User: What is the target, and what sort of site does it offer a binder?

Expert: It is a pentapeptide repeat-containing protein from Oscillatoriales, possibly just one domain of it. The site lies on loops that mix charged, polar and hydrophobic residues.

User: The target sequence is: MADTTHLAILKQGVSVWNHWRKQNPEIQPDFKSADLRSAMLRLSSLKGLNLSQADLRQADLKGADLWEANLKGADLTDADLRGANLWGADLSQTQTFGANFQGTILTGACLLDWRIDSQTNFNHVLCRFIYCQANQQERFPLDPEVSFAPGDFVRWVQTI
The starting minibinder, 90 residues long, is: MKIEDLTPEERAKYKEQIRSFLLNPESAEEYLNEEDEFDDDDEEDLEAFDLFTALLEEVLAEDPIADEIASQLSGKEHMRLFFAWRRLNQ

In silico complex, binder last:
């Protein structure tokens, strides 16, 4: 259940939201199941937040900071994530049909059961490894000294 | 313009610019404007962003220090890198 007070602040605009985050660094907002369809979240500070099961269809997340965010089960259909930082994010069970991940940082993301289609854009994704289970479990590639070479993530995602 | 359309000299120049901004972020600040925005209806912005991300991918593959720095950038810092690079080459 999304926190209605914090959701209202987010909906006032990214500048208001980002300023509020700087003023309240110890507060951890919860946006579970939030309705964020078509939200204008460009460059928003969403690091570590719970966005599980959020409806983010057609949201503008370009350049958003989603470092270690919980997006489990979120709907990212047609969302624009170009340049977003998703390092360590939990993207398990997400719907990503038509989403644009071009130029995102996906290293360390959990991709268990995420759903992609032919319209999901992974061009130039920066991804050195992923996790196949929640809580940073089951790294792939398995050897921690081995990483995807440039282009390997895109080839790998096309096999699943 | 696509990465394969660059001469070796242009490619090396662009990659060094990106690497330098990553390693010395203060050097990028003079190219930044707080009004900078990405216009996804602008074909030139789309082409510039695609070229930038392709070049960045090569820089990170070649330079482990740059790669480590880039892995810790916020999304805002990542986009500011693109904006600075774009303005330097306008």
């Amino acid at each position: 259940m999304a926190d209605t007070t914090h959701l209202a602040i987010l909906k006032q605009g990214v500048s208001v939201w980002n300023h509020w985050r700087k003023q309240n660094p110890e507060i951890q907002p919860d946006f579970k199941s939030a309705d964020l369809r078509s939200a204008m979240l460009r460059l928003s500070s969403l690091k570590g937040l719970n966005l599980s099961q959020a409806d983010l269809r057609q949201a503008d997340l370009k350049g958003a900071d989603l470092w270690e965010a919980n997006l489990k089960g979120a709907d990212l259909t047609d969302a624009d994530l170009r340049g977003a930082n998703l390092w360590g994010a939990d993207l398990s069970q997400t719907q990503t049909f038509g989403a644009n991940f071009q130029g995102t940082i996906l290293t360390g993301a959990c991709l268990l059961d995420w759903r992609i289609d032919s319209q999901t854009n992974f061009n130039h994704v920066l991804c050195r490894f992923i996790y196949c289970q929640a809580n940073q479990q089951e790294r792939f590639p398995l050897d921690p000294e081995v990483s995807f070479a440039p282009g390997d993530f895109v080839r790998w995602v096309q096999t699943i | 313009m696509k990465i394969e359309d660059l001469t070796p000299e242009e490619r090396a120049k662009y990659k060094e610019q990106i690497r330098s901004f990553l390693l010395n972020p203060e050097s990028a600040e003079e190219y930044l404007n707080e009004e900078d925005e990405f216009d996804d209806d602008d074909e030139e912005d789309l082409e510039a962003f695609d070229l930038f991300t392709a070049l960045l991918e090569e820089v990170l593959a070649e330079d482990p220090i740059a790669d480590e720095i880039a892995s810790q950038l916020s999304g805002k810092e990542h986009m500011r890198l693109f904006f600075a690079w774009r303005r330097l080459n306008q």
How are its mutants judged?

Expert: Each is compared with the parent sequence, meaning the best binder so far. Every structure and outcome here is a computed prediction, not a laboratory measurement.

User: Tell me whether Asp50→Asn with Gly75→Tyr leaves the binder better or worse than the parent sequence.

Expert: Worse, by prediction. Binder helix 3 loses a negative charge and helix 5 gains an aromatic ring. Neither parent nor mutant is placed reliably on the target, so contacts cannot explain the drop.

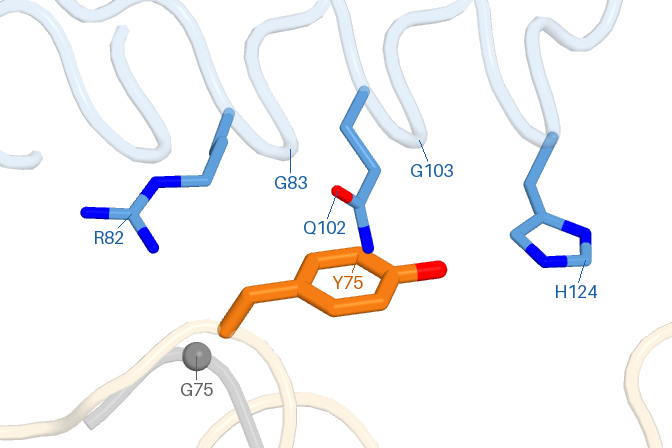
Gly75→Tyr overlaid near target Arg82, Gln102 and His124, with the old side chain gray, the new one orange and target residues blue. Here and below, any dashes link polar atoms that lie close in one sampled model; a bond that most other predictions lack is treated as absent in the text.

User: Is Phe49→Gln with Leu60→Trp a neutral change?

Expert: No, it is predicted to be detrimental. Helix 3 trades an aromatic ring for an amide and a leucine for a bulky indole. The docking stays uncertain, and neither substitution can be blamed alone.

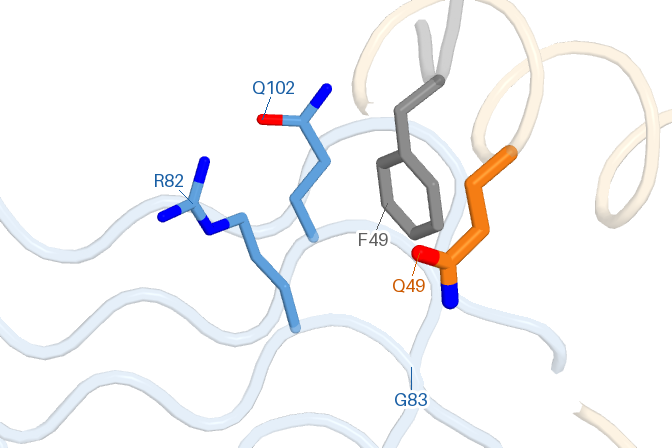
Phe49→Gln, with target Arg82, Gly83 and Gln102.

User: Is it true that Asp40→Gln would leave binding unaffected?

Expert: No, predicted binding drops. This binder loop position stays polar but lengthens and loses its charge. The charge may matter, though there is no dependable pose to show a partner for it.

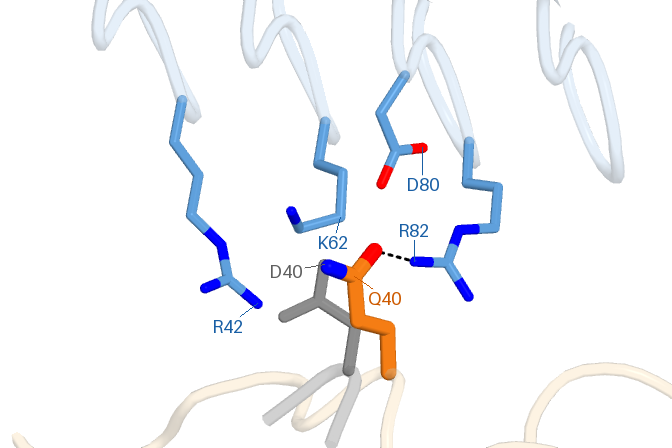
Asp40→Gln, with target Arg42, Lys62, Asp80 and Arg82.

User: In which direction does Gly75→Ile push binding?

Expert: Downward, in the model. Both mutants with a large residue at this helix 5 position fare worse, so space there may be tight. With the placement unresolved, that is only an inference.

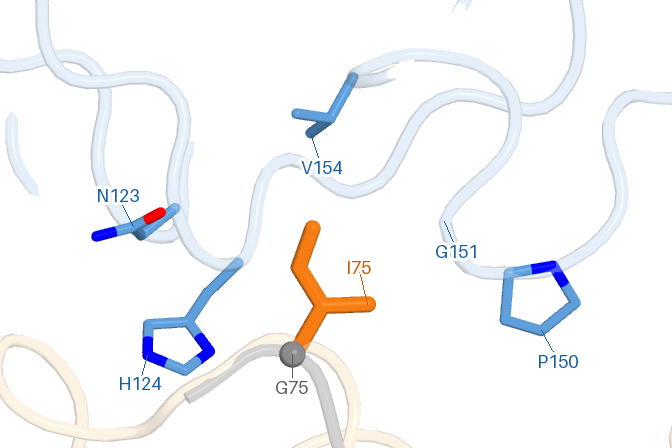
Gly75→Ile overlaid near target His124, Pro150 and Gly151.

User: Is the binder better or worse with Asp50→Gln and Leu73→Trp?

Expert: It is predicted to be worse. Helix 3 again loses its Asp50 charge, while a binder loop gains a large ring. No trustworthy contacts are available to separate the effects.

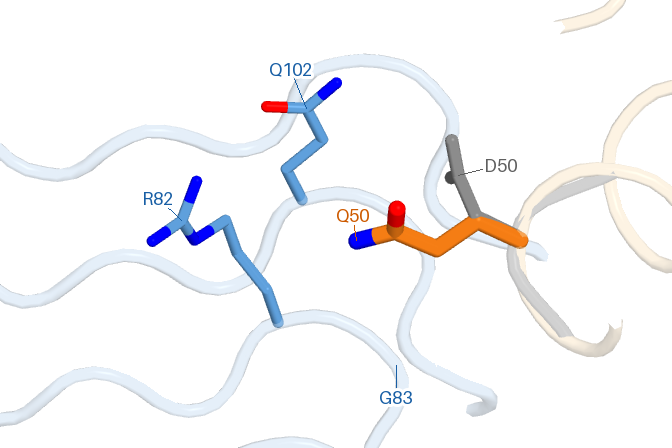
Asp50→Gln overlaid near target Arg82, Gly83 and Gln102.

User: Is Thr53→Asp with Glu57→Ile neutral as far as binding goes?

Expert: No, the computed effect is detrimental. The pair shifts a negative charge one turn along helix 3 and leaves a hydrophobic residue in its old place. How either meets the target remains unclear.

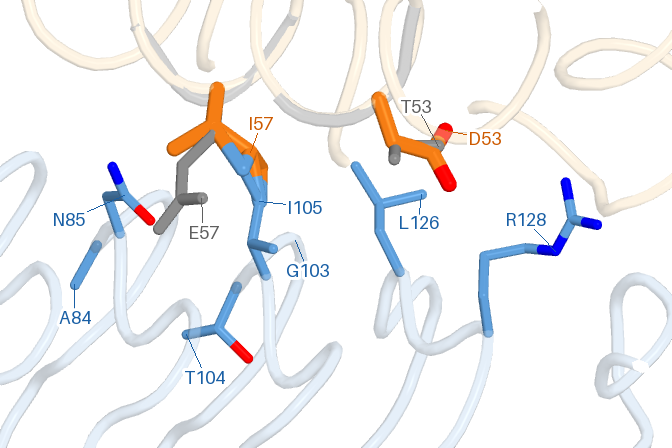
Thr53→Asp and Glu57→Ile overlaid near target Asn85, Ile105, Leu126 and Arg128.

User: Would Leu56→Arg with Glu57→Lys leave binding unaffected?

Expert: No, binding is expected to fall. Positive charges replace a hydrophobic residue and an acid on helix 3. They might suit a site with several basic residues poorly, but no settled pose supports this.

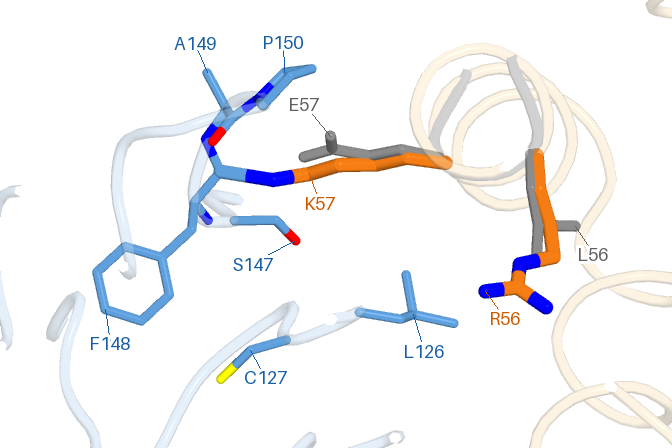
Leu56→Arg and Glu57→Lys overlaid near target Leu126, Phe148 and Pro150.

User: Which way do Asp40→Ile and Phe49→Trp push binding?

Expert: Downward, as predicted for the pair together. The binder's loop acid becomes hydrophobic and its helix 3 ring grows, with docking still uncertain. Since Asp40→Gln also does worse, losing that aspartate may contribute.

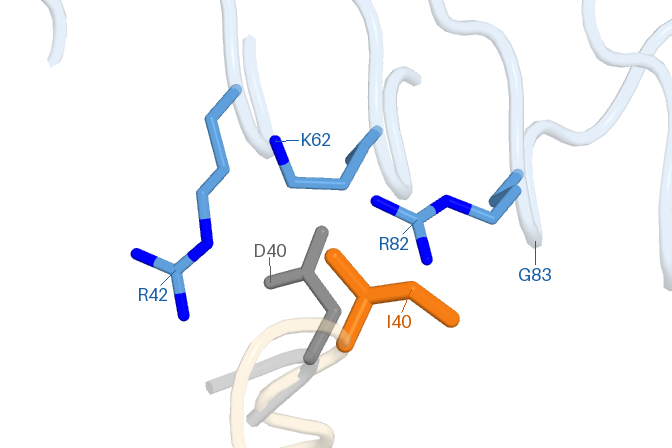
Asp40→Ile overlaid near target Arg42, Lys62 and Arg82.

User: Tell me whether Ala54→Thr with Ser74→Arg makes binding better or worse.

Expert: Neither; predicted binding looks about equal. Helix 3 gains a small branched side chain and a binder loop gains a positive charge, but no clear interface emerges. The starting design remains the parent sequence.

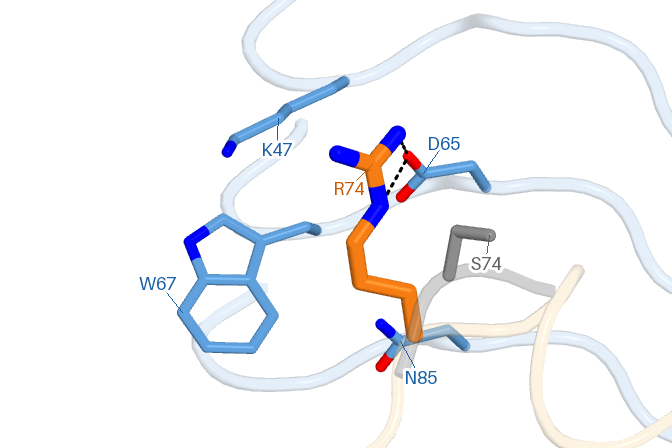
Ser74→Arg, with target Lys47, Asp65, Trp67 and Asn85.

User: Is Tyr14→Lys with Asp67→Ser a neutral change?

Expert: No, it is predicted to be highly beneficial. The binder, previously without a reliable placement, now settles on the target. Its Ser67, in helix 4, hydrogen-bonds to target Arg128, while its Lys14, in helix 1, makes no persistent contact.

That bond alone hardly explains so large a gain, since aspartate could also pair with arginine. An indirect effect on the binder's fold is possible, and neither substitution can take sole credit. Both enter the parent sequence.

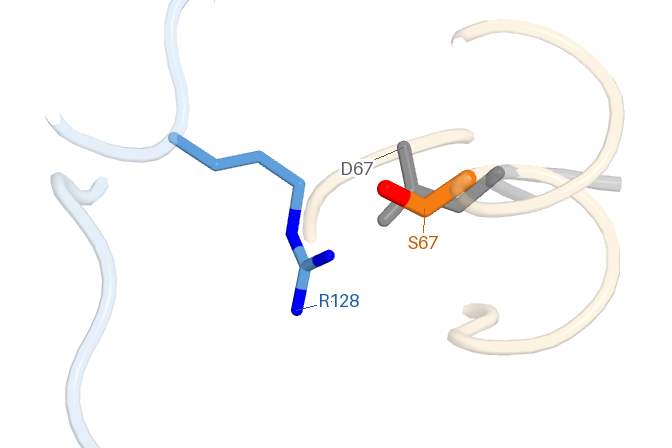
Asp67→Ser, with target Arg128.

User: Is it true that Met79→Gln would leave binding unaffected?

Expert: No, modelled binding drops sharply. In the parent, Met79 of helix 5 rests against target Leu43 and Gly63, whereas the mutant loses its defined placement. Glutamine is similar in length but polar, which suggests that this spot needs a nonpolar side chain.

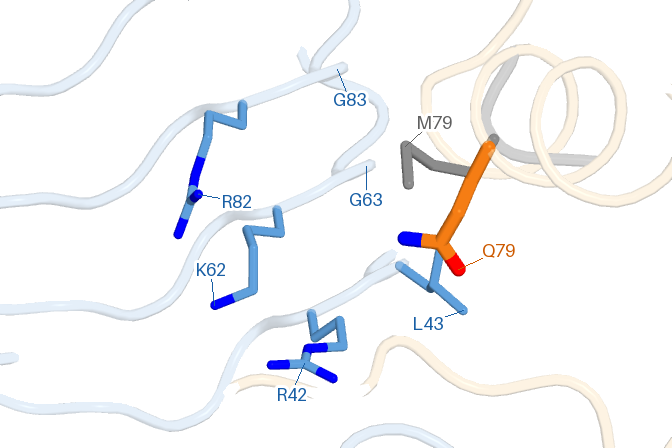
Met79→Gln overlaid on the earlier pose, with target Leu43, Lys62, Gly63 and Arg82.

User: In which direction does Glu57→Gln push binding?

Expert: Steeply downward, by prediction. Binder Glu57, in helix 3, hydrogen-bonds to target His124 and the Gly151 backbone, and lies against Leu126 and Pro150. With glutamine, no convincing complex forms in the model. The shape is nearly unchanged, so the carboxylate probably matters: it is charged, and both its oxygens accept hydrogen bonds.

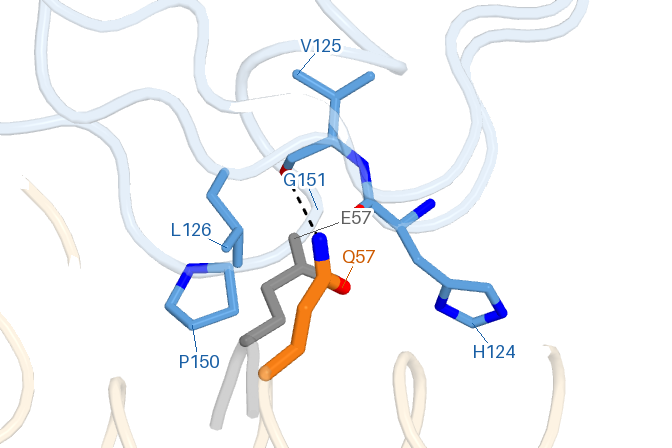
Glu57→Gln, with target His124, Leu126, Pro150 and Gly151.

User: Do Asn24→His and Met79→Phe leave the binder better or worse?

Expert: Better, in the prediction. Binder position 24, in a loop, has no lasting target contact before or after. Phe79 gives up methionine's contact with target Leu43, keeps Gly63, and adds Lys62 and Arg82, whose long side chains offer surface for a flat ring. The binder's backbone also gains hydrogen bonds, from Ser71 to target Asn85 and from Gly75 to the target's Gly63 backbone.

Phenylalanine looks the likelier contributor, but it is not tested alone. Both substitutions are carried forward.

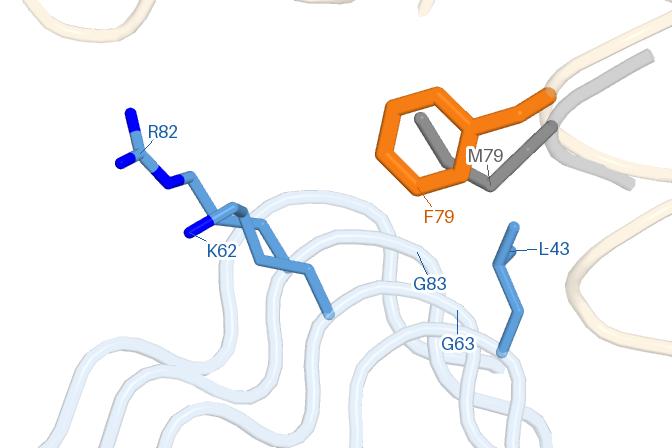
Met79→Phe, with target Leu43, Lys62, Gly63 and Arg82.

User: Is Phe49→Trp on its own neutral?

Expert: No, the computed effect is beneficial. Binder Phe49 touches target Arg82 and Gln102. Tryptophan keeps both, reaches Gly83 and hydrogen-bonds to the Gln102 backbone, so its larger ring and NH donor plausibly explain the gain. Binder Thr53 now presses against target Gln102, and binder Glu57 against His124, although the bond from binder Gly75 disappears.

Trp49 joins the parent sequence. Its earlier poor showing may reflect the accompanying Asp40→Ile or the different parent.

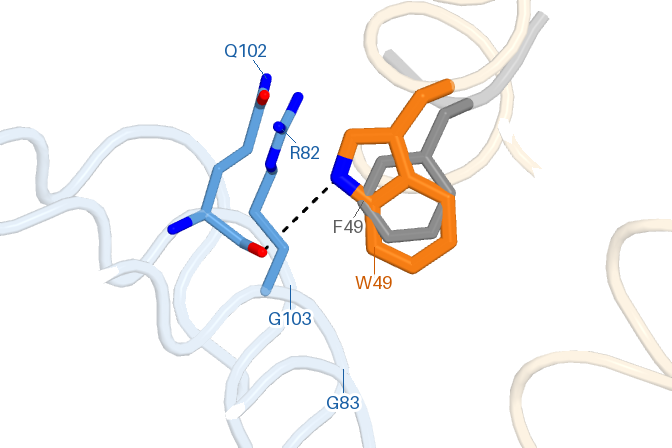
Phe49→Trp, with target Arg82, Gly83, Gln102 and Gly103.

User: Would Ser71→Asn leave binding unaffected?

Expert: No, predicted binding rises. This helix 4 residue keeps its backbone hydrogen bond to target Asn85, adds one to Trp67, and nestles against Trp87. The longer side chain may fill the space better. Binder Ser67 loses its bond to target Arg128, so that bond appears dispensable here. Asn71 is kept.

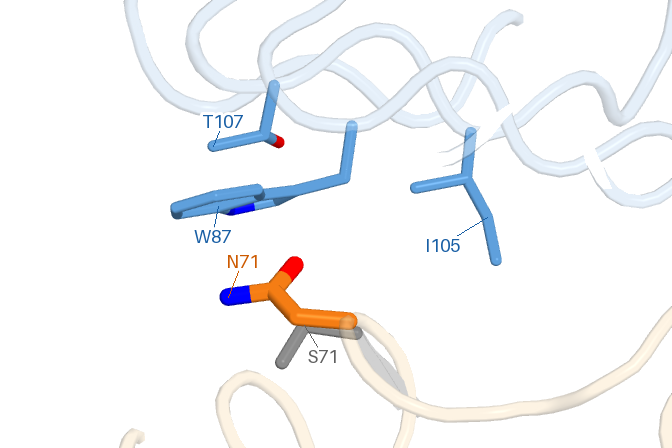
Ser71→Asn, with target Trp87, Ile105 and Thr107.

User: Which way do Ala28→Ile and Trp49→Phe push binding?

Expert: Downward, according to the model. Binder position 28, in helix 2, makes no consistent target contact with either residue. Phe49 still meets target Arg82 and Gln102 but loses Gly83 and the backbone hydrogen bond, and binder Thr53 no longer touches Gln102. This mirrors the gain from tryptophan, though Ile28 could contribute too.

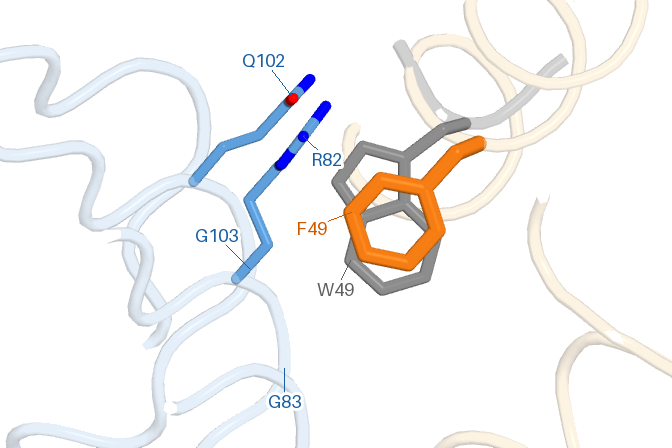
Trp49→Phe, with target Arg82, Gly83, Gln102 and Gly103.

User: Tell me whether Trp49→Tyr with Asp50→His is better or worse than the parent sequence.

Expert: Far worse, by prediction. In the parent, both helix 3 residues hydrogen-bond to target Gln102, with Trp49 reaching its backbone. The mutant cannot be placed with any certainty. Disturbing both interactions is a plausible cause, but each substitution's share is unknown.

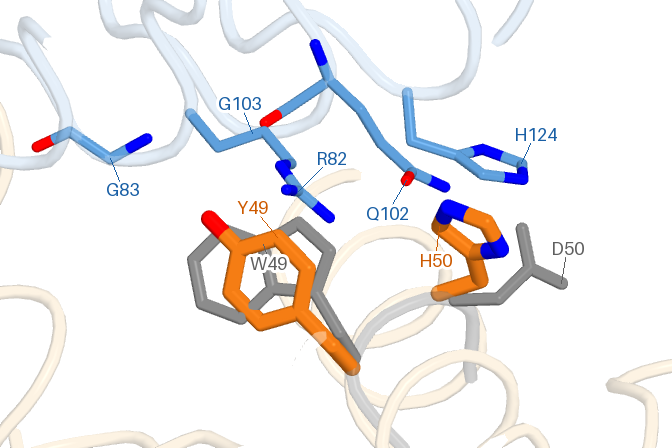
Trp49→Tyr and Asp50→His overlaid on the earlier pose, with target Arg82, Gln102 and His124.

User: Which design is best overall?

Expert: The one carrying Tyr14→Lys, Asn24→His, Phe49→Trp, Asp67→Ser, Ser71→Asn and Met79→Phe. It is predicted to bind far better than the start, with a confidently modelled interface.

Its sequence is: MKIEDLTPEERAKKKEQIRSFLLHPESAEEYLNEEDEFDDDDEEDLEAWDLFTALLEEVLAEDPIASEIANQLSGKEHFRLFFAWRRLNQ

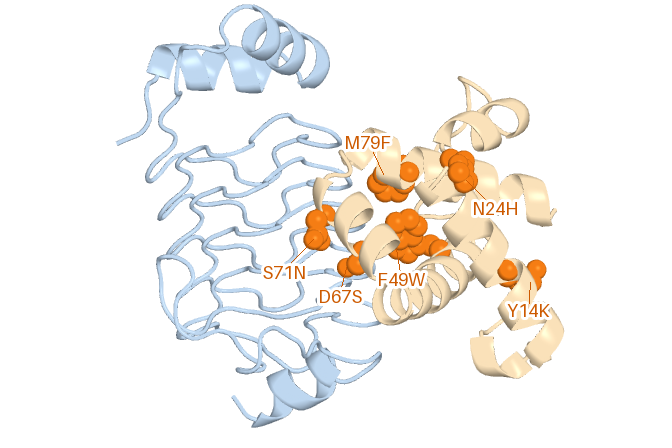
The whole final complex, with the target pale blue, the binder pale orange and side chains that differ from the start as orange spheres.

User: What does this target want from a binder?

Expert: The predictions favor an interface built largely on binder helix 3. Tryptophan at 49 covers target Arg82 and Gly83 and, alongside binder Asp50, hydrogen-bonds to target Gln102. Glutamate at 57 engages target His124 and Gly151. Around it, the binder's small Thr53 and Ala54 meet target His124, its Leu56 and Leu60 cover target Leu126, and its Ala61 touches target Pro150, though none of these supporting residues is tested alone.

Elsewhere they favor asparagine at binder position 71, against target Trp87, and a nonpolar side chain at 79, phenylalanine in the best design. Binder Asp40 forms salt bridges with target Lys62 and Arg82 despite the like charge of target Asp80 nearby, and binder Phe38 leans on the same basic pair. Binder Leu73 and His78 add hydrogen bonds to target Asn85 and Gly83, respectively. The binder's Lys14 and Ser67 are worth keeping together, although the final contacts do not explain their benefit.

The predictions argue most strongly against glutamine at binder position 57 or 79, and against combining Tyr49 with His50. More tentatively, because those comparisons lack reliable poses, they discourage removing the acid at 40 or adding bulk at 75.